Nanobody replacements against a histidine triad protein

The target was the histidine triad (HIT) protein from Methanoculleus, possibly a single domain of it: MFGSPHLMFGARLRTNRPGHLLIIPYRHVADFFDATDAELAALLALVREAKTLLDDRFHPDGYNIGVNVRKAAGQTVMHLHLHVIPRYAGDVKDPRGGVRGAVPEKRVY

The starting nanobody, numbered sequentially along its chain: EVQLVESGGGLVQPGGSLRLSCAASDYTSNILGVGWYRQAPGKGREFVAAIFRSGRTYYADSVKGRFTISRDNSKNTVYLQMNSLRAEDTAVYYCAALAISPSFSDYWGQGTQVTVSS

In silico complex, binder last:
């Protein structure tokens, strides 16, 4: 086991989603709210660095960033996954709401 | 694939300096950054410093003001300048490349020993 893993994170491309990254801490922490302040700072730093690479490689028109926490929010693997989802003009019919689409009836208000 | 080779470790007196080098066999477009980690006897590995593709640098609180990470892109090499060394800096120092991959694989060097002793 490695020691203090503040910046010991891996990133993974999702299949069939160009540029969709998962930023995952090495420490086994399931719940985003159990991450330490140092780990949260590291996660945010990695989002910024990922954007730099994704801009260069895939030229997205925007991003959604989020975490599914616990089963009710769709967490299926009990290890924290921070999603960086590049978006492209026209990739959905009506993108309004963004992350609010997790509750479809509340997407637009 | 990235292969990392550390060098520059050794024995030094307290207050002294060392510069560690981490040479990479290849910089691919999948590398987000390179960092230094250390492991003292009987302890886990801890983060020391990192430099990212953007040029941003990050440091553990315990080394801020004493250690400087830098990169020479022409040589595919990352350096850790360690000044004002203390006994508690004694450890094996590892470099690692944080890469985007389909498997959560990072690349690690084999380590270089730094010993701070009178």

All structures and binding outcomes here were predicted from modelled interfaces, not measured.

Round 1. Phenylalanine 52 to glutamine and arginine 56 to glutamine, both in CDR2: predicted binding deteriorated versus the starting design, which remained the working design. Gln52 kept the ring's contact with the target's Glu49 but lost Leu46, while Gln56 gave up a salt bridge to Glu49. The pose shifted, and either loss could have mattered.

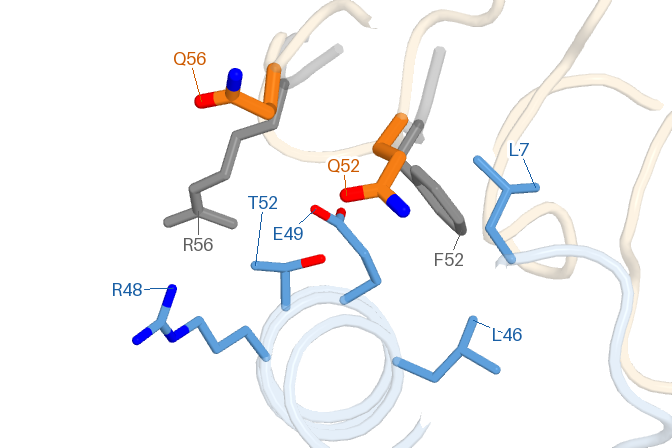
Phenylalanine 52 and arginine 56 to glutamine near the target's Leu46, Arg48 and Glu49, with old side chains gray, new ones orange and target residues blue. Throughout, dashed lines are the polar contacts of just the one model drawn; only those that persist from model to model count as bonds in the text.

Round 2. With proline 102 to tyrosine in CDR3, the nanobody was predicted to bind about as before. Proline had made no steady contact, whereas tyrosine lay against the target's Leu13, Arg14 and Thr15. The added contact brought no clear gain, and the replacement was not kept.

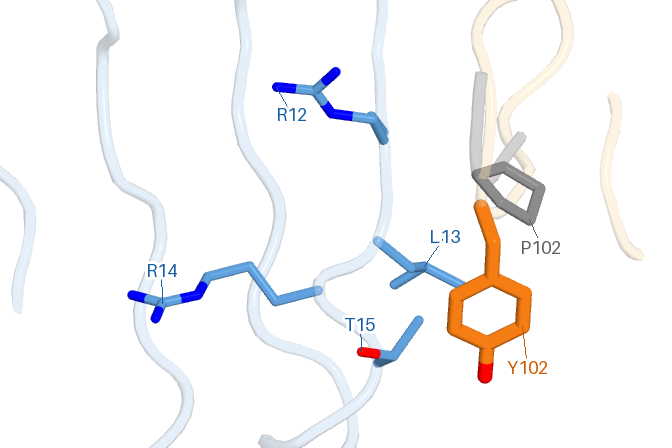
Proline 102 to tyrosine beside target residues Arg12 through Thr15.

Round 3. Asparagine 30 to aspartate in CDR1, with proline 102 to tyrosine, probably made no real difference to predicted affinity. Asp30 turned a hydrogen bond with the target's Arg57 into a salt bridge, and Tyr102 sat as in round 2. The cost of desolvating a charge may have offset the pairing. Neither was kept.

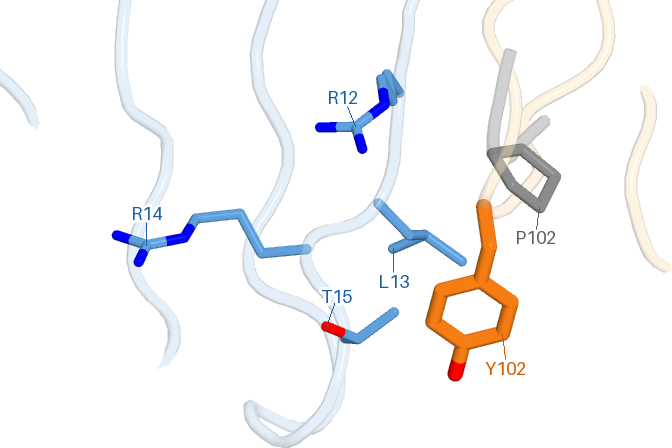
Proline 102 to tyrosine with the target's Arg12, Leu13, Arg14 and Thr15.

Round 4. What phenylalanine 104 to lysine did was boost predicted binding, and it entered the working design. This CDR3 ring had rested on the target's Gly10 and Ile24; lysine only grazed Arg12. The benefit was probably indirect, since the binder's Ser101 gained a backbone hydrogen bond to the target's Leu13, and the binder's Phe52 and Tyr58 reached the target's His6 and Pro5, respectively.

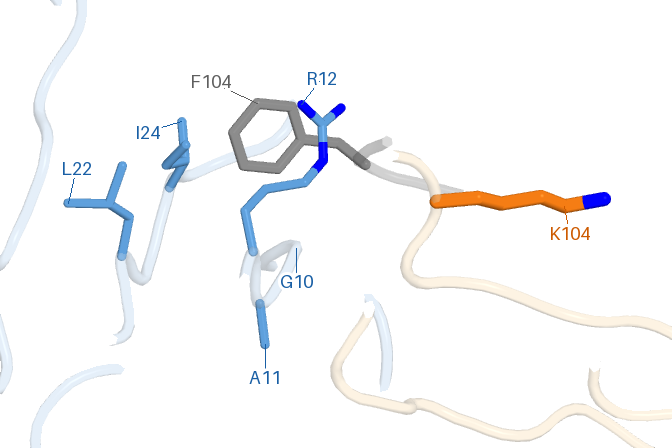
Phenylalanine 104 to lysine near the target's Gly10, Arg12 and Ile24.

Round 5. Isoleucine 100 to valine and proline 102 to tyrosine, both in CDR3: predicted binding improved over the working design, and both were carried forward. The smaller valine retained the target's hydrophobic Leu13, Leu21 and Leu53. Tyr102 covered the target's Leu13 through Thr15, where proline had by now reached only Thr15. Tyrosine had been neutral earlier, so the gain may have depended on Val100 or Lys104.

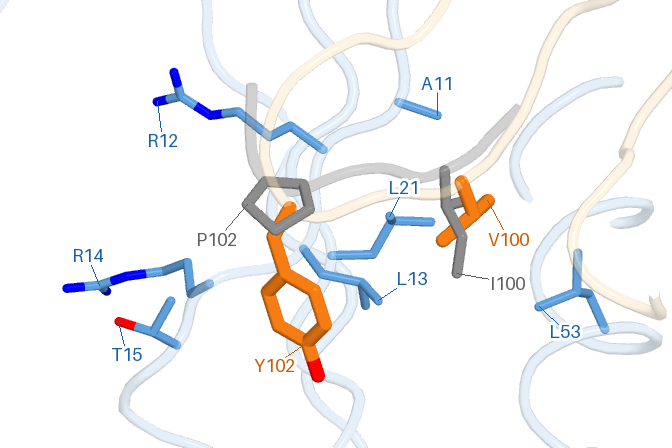
Isoleucine 100 to valine and proline 102 to tyrosine with the target's Leu13, Arg14, Thr15, Leu21 and Leu53.

Round 6. With valine 34 to methionine in CDR1 and tyrosine 58 to tryptophan in CDR2, the nanobody was predicted to bind less readily. Met34 lost valine's faint contact with the target's His6, and Trp58 left the target's Pro5 to skim Ala45. The pose shifted, loosening other contacts with Pro5 and His6. Both were dropped.

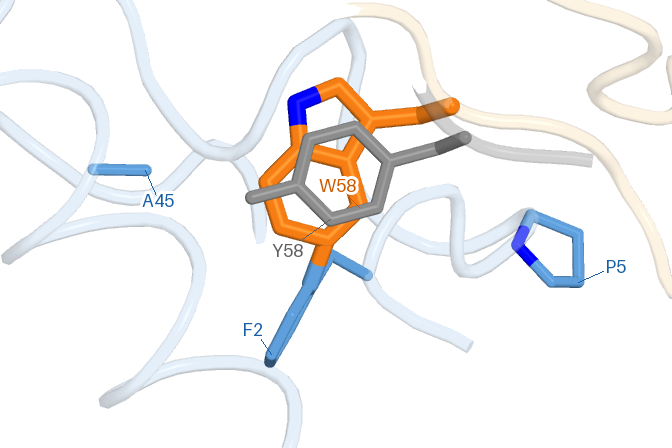
Tyrosine 58 to tryptophan near the target's Phe2, Pro5 and Ala45.

Round 7. Arginine 53 to asparagine and arginine 56 to glycine, both in CDR2, probably meant a large loss in predicted affinity and were discarded. Arg53 had hydrogen-bonded to the target's Glu49 and Thr52, lain along Leu53 and formed a salt bridge with Asp56. The short, neutral asparagine held none of these, and the pose moved. Gly56 removed a like-charge approach to the target's Arg48, but any relief was evidently outweighed.

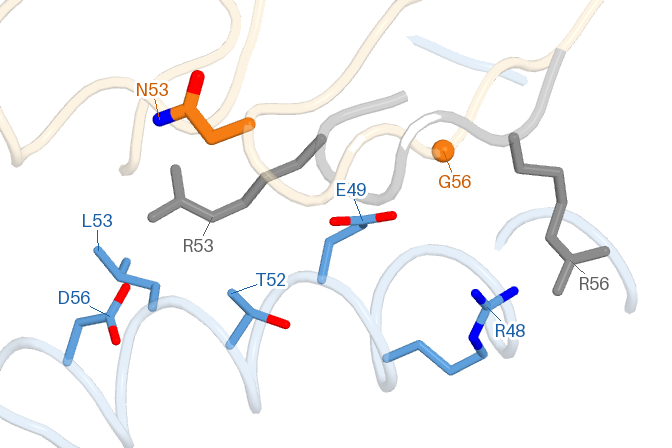
Arginine 53 to asparagine and arginine 56 to glycine beside the target's Arg48, Glu49, Thr52, Leu53 and Asp56.

Round 8. What tyrosine 102 to leucine did was reduce predicted binding, so tyrosine stayed. Leucine kept the target's Thr15 but lost Leu13 and Arg14, suggesting that tyrosine's flat ring and reach suited this loop edge better than a branched aliphatic group.

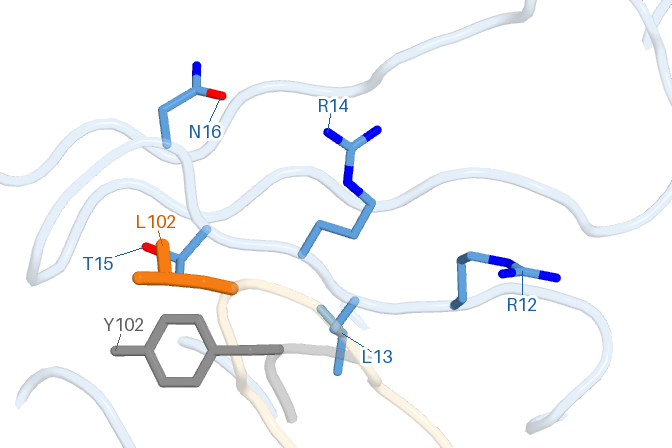
Tyrosine 102 to leucine along target residues Arg12 through Asn16.

Round 9. Asparagine 30 to aspartate, tyrosine 58 to tryptophan and serine 105 to threonine: predicted binding deteriorated sharply, and none was kept. In CDR3, Ser105 had sat on the target's Gly10 and Ala11, hydrogen-bonding to the Ala11 backbone; threonine slid to Arg12 and Leu13 without that bond. In the shifted pose, Asp30 paired with the target's Arg57, and Trp58 traded the target's Pro5 for Met8 and Ala45.

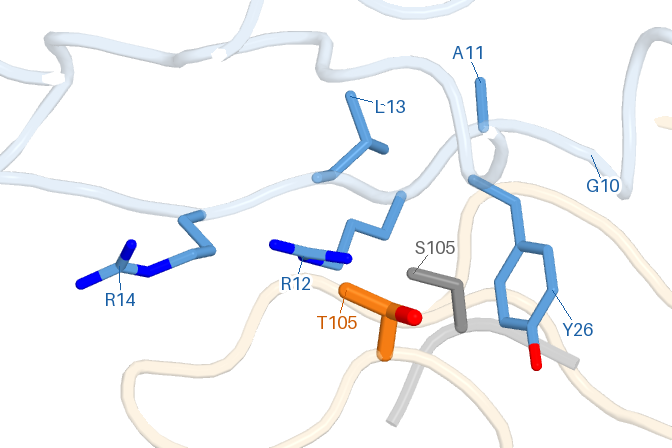
Serine 105 to threonine beside target residues Gly10 through Arg14.

Round 10. With tyrosine 58 to tryptophan alone, the nanobody was predicted to bind much as before, and the working design stood. The larger ring exchanged the target's Pro5 for Phe2 and Ala45, apparently an even trade. Trp58 by itself therefore did not explain rounds 6 and 9.

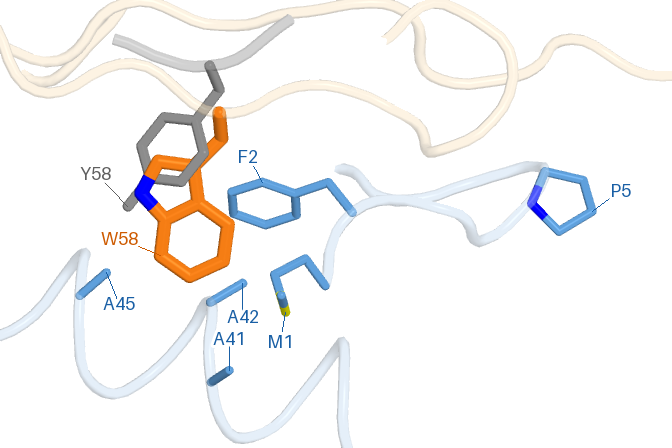
Tyrosine 58 to tryptophan among the target's Phe2, Pro5, Ala41, Ala42 and Ala45.

Round 11. Serine 29 to isoleucine in CDR1 probably meant a loss in predicted affinity and was not kept. Serine had only brushed the target's Leu53 and Arg57, and isoleucine made no steady contact. Distant contacts with the target's His6, Leu7 and Glu49 disappeared, which the local change did not readily explain.

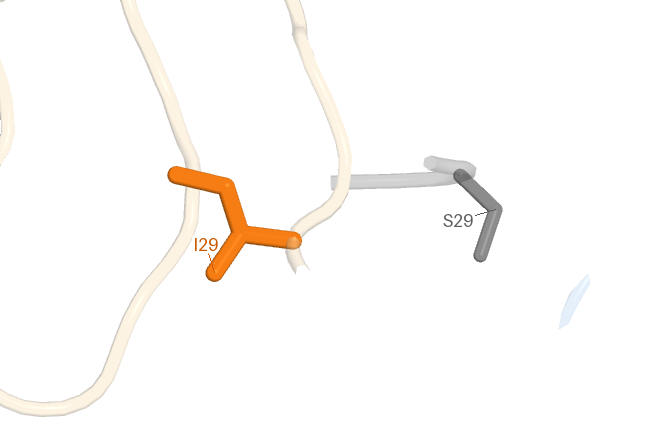
Serine 29 to isoleucine, with the old binder laid onto the new pose and no target residue close enough to draw.

Round 12. What arginine 53 to lysine and alanine 97 to arginine did was greatly reduce predicted binding, and both were dropped. Despite its charge, Lys53 lost arginine's contacts with the target's Glu49, Thr52, Leu53 and Asp56. In CDR3, Arg97 lost alanine's light touch on the target's Leu7, and the pose shifted. With round 7, this suggested a need for arginine's guanidinium group, though position 53 was never changed alone.

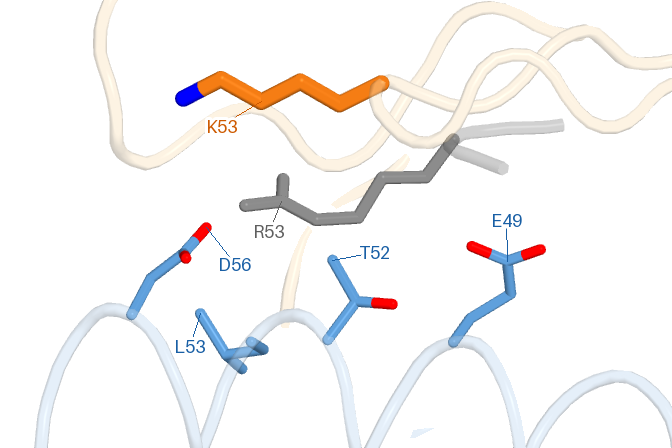
Arginine 53 to lysine near the target's Glu49, Thr52, Leu53 and Asp56.

Round 13. Phenylalanine 52 to glutamine, serine 101 to tyrosine and tyrosine 102 to phenylalanine: predicted binding deteriorated steeply, leaving the working design unchanged. Gln52 held the target's Glu49 and reached Met8 but lost Pro5, His6 and Leu46. Tyr101 lost the backbone hydrogen bond to the target's Leu13, and Phe102 only grazed the target's Thr15. With the pose also moving, no single replacement could be blamed.

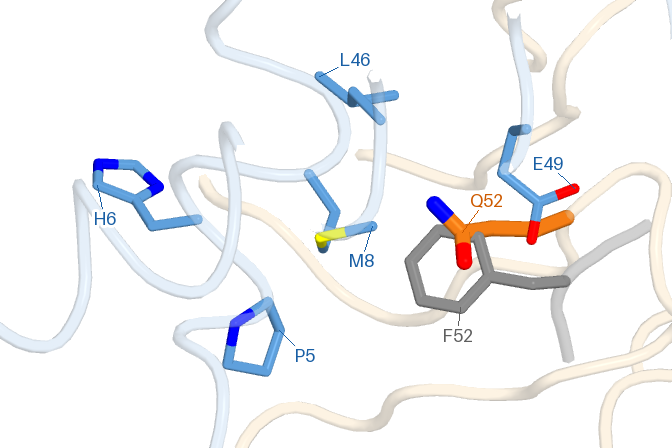
Phenylalanine 52 to glutamine with the target's Pro5, His6, Met8, Leu46 and Glu49.

Round 14. With asparagine 30 to aspartate and serine 105 to threonine, the nanobody was predicted to bind far less readily, and neither was kept. Asp30 again formed its salt bridge to the target's Arg57, but the pose shifted and Thr105 left the target's Gly10 and Ala11 with no steady contact in exchange. As in round 9, the salt bridge apparently could not make up for a detached position 105.

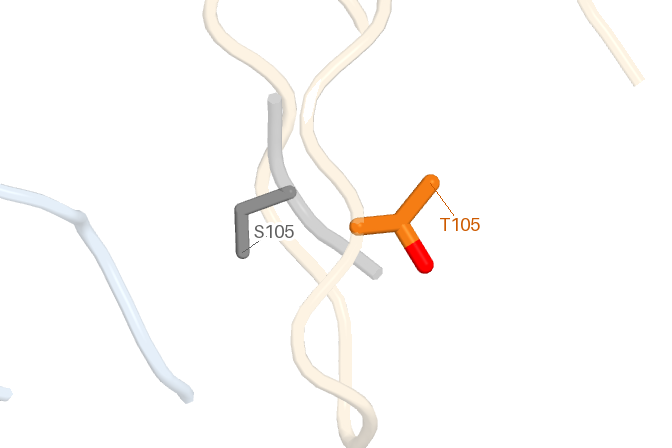
Serine 105 to threonine, with the old binder laid onto the new pose and no target residue within drawing range.

Round 15. Leucine 98 to histidine in CDR3 probably meant a large loss in predicted affinity, so leucine stayed. It had nestled against the target's Leu7, Gly10 and Leu46, whereas histidine merely skimmed Phe9, Ala11 and Tyr26. A rigid, polar ring seemed a poor fit for this nonpolar site.

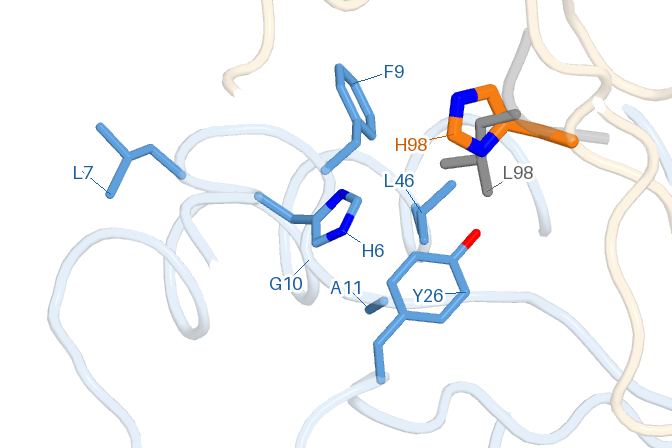
Leucine 98 to histidine among the target's Leu7, Phe9, Gly10, Ala11, Tyr26 and Leu46.

Round 16. What glycine 33 to methionine, tyrosine 58 to tryptophan and serine 105 to threonine did was boost predicted binding, and all entered the working design. In CDR1, Met33 lightly touched the target's Leu7 and Met8, where glycine had grazed His6. The pose shifted, and Trp58 moved from the target's Pro5 onto helical Ala41 and Ala42. This time Thr105 kept the target's Gly10, Ala11 and the hydrogen bond, and added Arg12. Threonine's fit thus seemed to depend on the accompanying replacements, and the gain belonged to the combination.

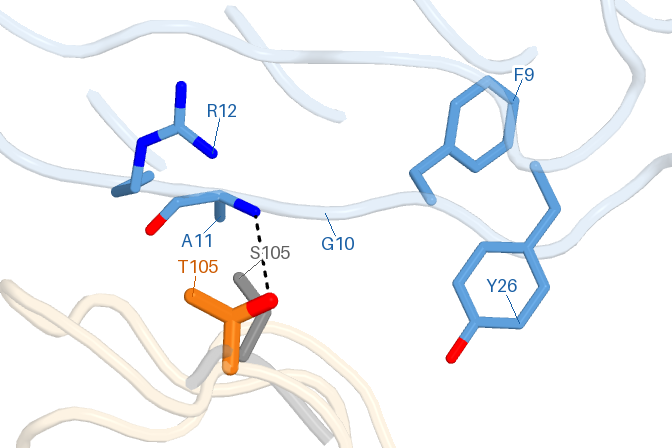
Serine 105 to threonine beside the target's Phe9, Gly10, Ala11, Arg12 and Tyr26.

Round 17. Leucine 98 to phenylalanine and tyrosine 102 to tryptophan: predicted binding deteriorated heavily, and both were dropped. Phe98 exchanged the target's Phe9, Gly10, Ala11 and Leu46 for Met8, while Trp102 only brushed the target's Arg12, Leu13 and Thr15. The binder's Thr105 also lost its hold on the target's Gly10 and Ala11. The extra bulk may have kept CDR3 from seating.

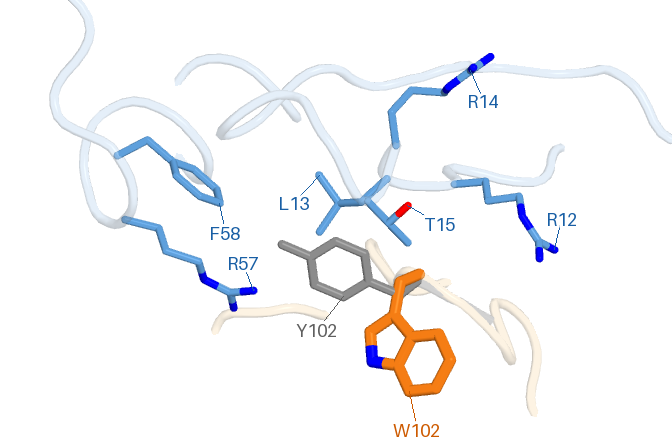
Tyrosine 102 to tryptophan near target residues Arg12 through Thr15, Arg57 and Phe58.

Round 18. With serine 101 to phenylalanine and threonine 105 to tryptophan, the nanobody was predicted to bind much less readily, so neither was kept. Phe101 lay against the target's Leu13, Leu53, Arg57 and Phe58 but lost backbone hydrogen bonds to Ala11 and Leu13. Trp105 added the target's Ile24 but lost its own bond to Ala11. Broader packing apparently could not replace hydrogen bonding along this strand.

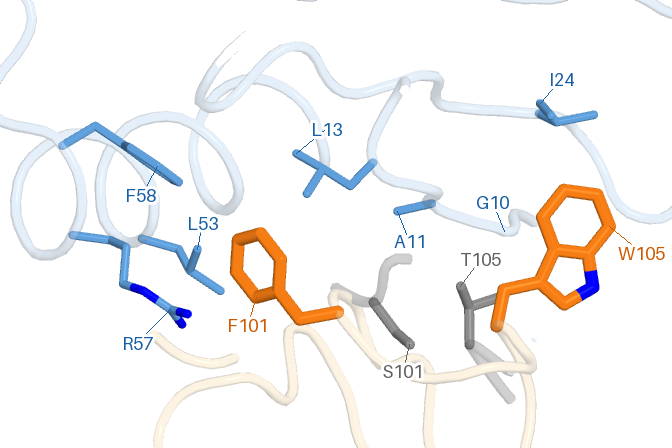
Serine 101 to phenylalanine and threonine 105 to tryptophan with the target's Ala11, Leu13, Ile24, Leu53, Arg57 and Phe58.

Round 19. Tryptophan 58 to tyrosine and tyrosine 102 to glutamate probably meant a loss in predicted affinity, and both were discarded. Tyr58 left the target's Ala41 and Ala42 and scarcely met Ala45. Glu102 held only the target's Thr15, forming no salt bridge with the nearby arginines. Reduced packing at either position could have contributed.

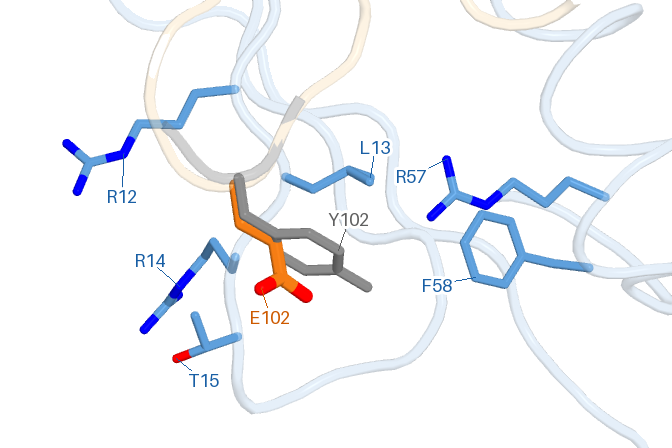
Tyrosine 102 to glutamate near the target's Arg12, Leu13, Arg14, Thr15 and Arg57.

The best design overall came from round 16, with a confidently modelled interface and predicted binding far better than at the start. It carried Met33, Trp58, Val100, Tyr102, Lys104 and Thr105: EVQLVESGGGLVQPGGSLRLSCAASDYTSNILMVGWYRQAPGKGREFVAAIFRSGRTWYADSVKGRFTISRDNSKNTVYLQMNSLRAEDTAVYYCAALAVSYSKTDYWGQGTQVTVSS

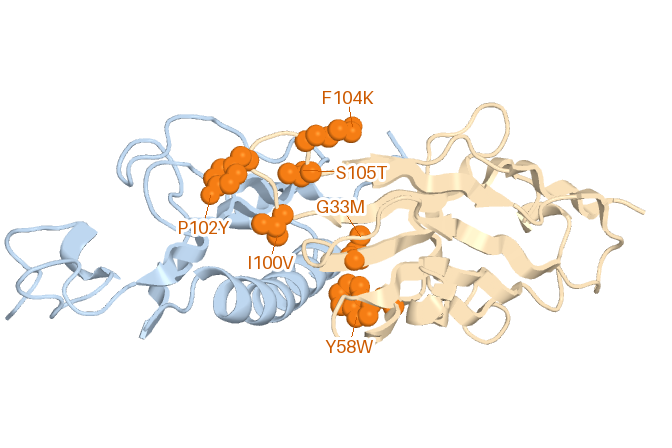
The final complex, with the target pale blue, the binder pale orange and side chains that differ from the start as orange spheres.

The predictions favored a CDR3 lying closely along the target's Phe9 to Leu13 strand. That meant aliphatic Leu98 and Val100 against the target's leucines, a small Ser101 permitting backbone pairing, and a small hydroxyl side chain at 105 bonded to the target's Ala11. Tyrosine was preferred at 102, over the target's Leu13 to Thr15, and lysine over phenylalanine at 104 despite making little contact.

On the target's helix, the favored designs placed hydrophobic Leu32 and Phe52 against the target's Leu46, long cationic Arg53 against the target's Asp56, and, in the final pose, Trp58 over the target's Ala41 and Ala42. Framework Tyr37, Phe47 and Trp108 covered the target's N-terminal loop.

The predictions disfavored histidine at 98, leucine at 102 and isoleucine at 29. Combinations that put aromatics at 98 or 101, replaced Phe52 or Arg53, or paired Asp30 with Thr105 also fared poorly. Added bulk or an extra salt bridge was best avoided when it came at the cost of hydrogen bonds to the target's strand.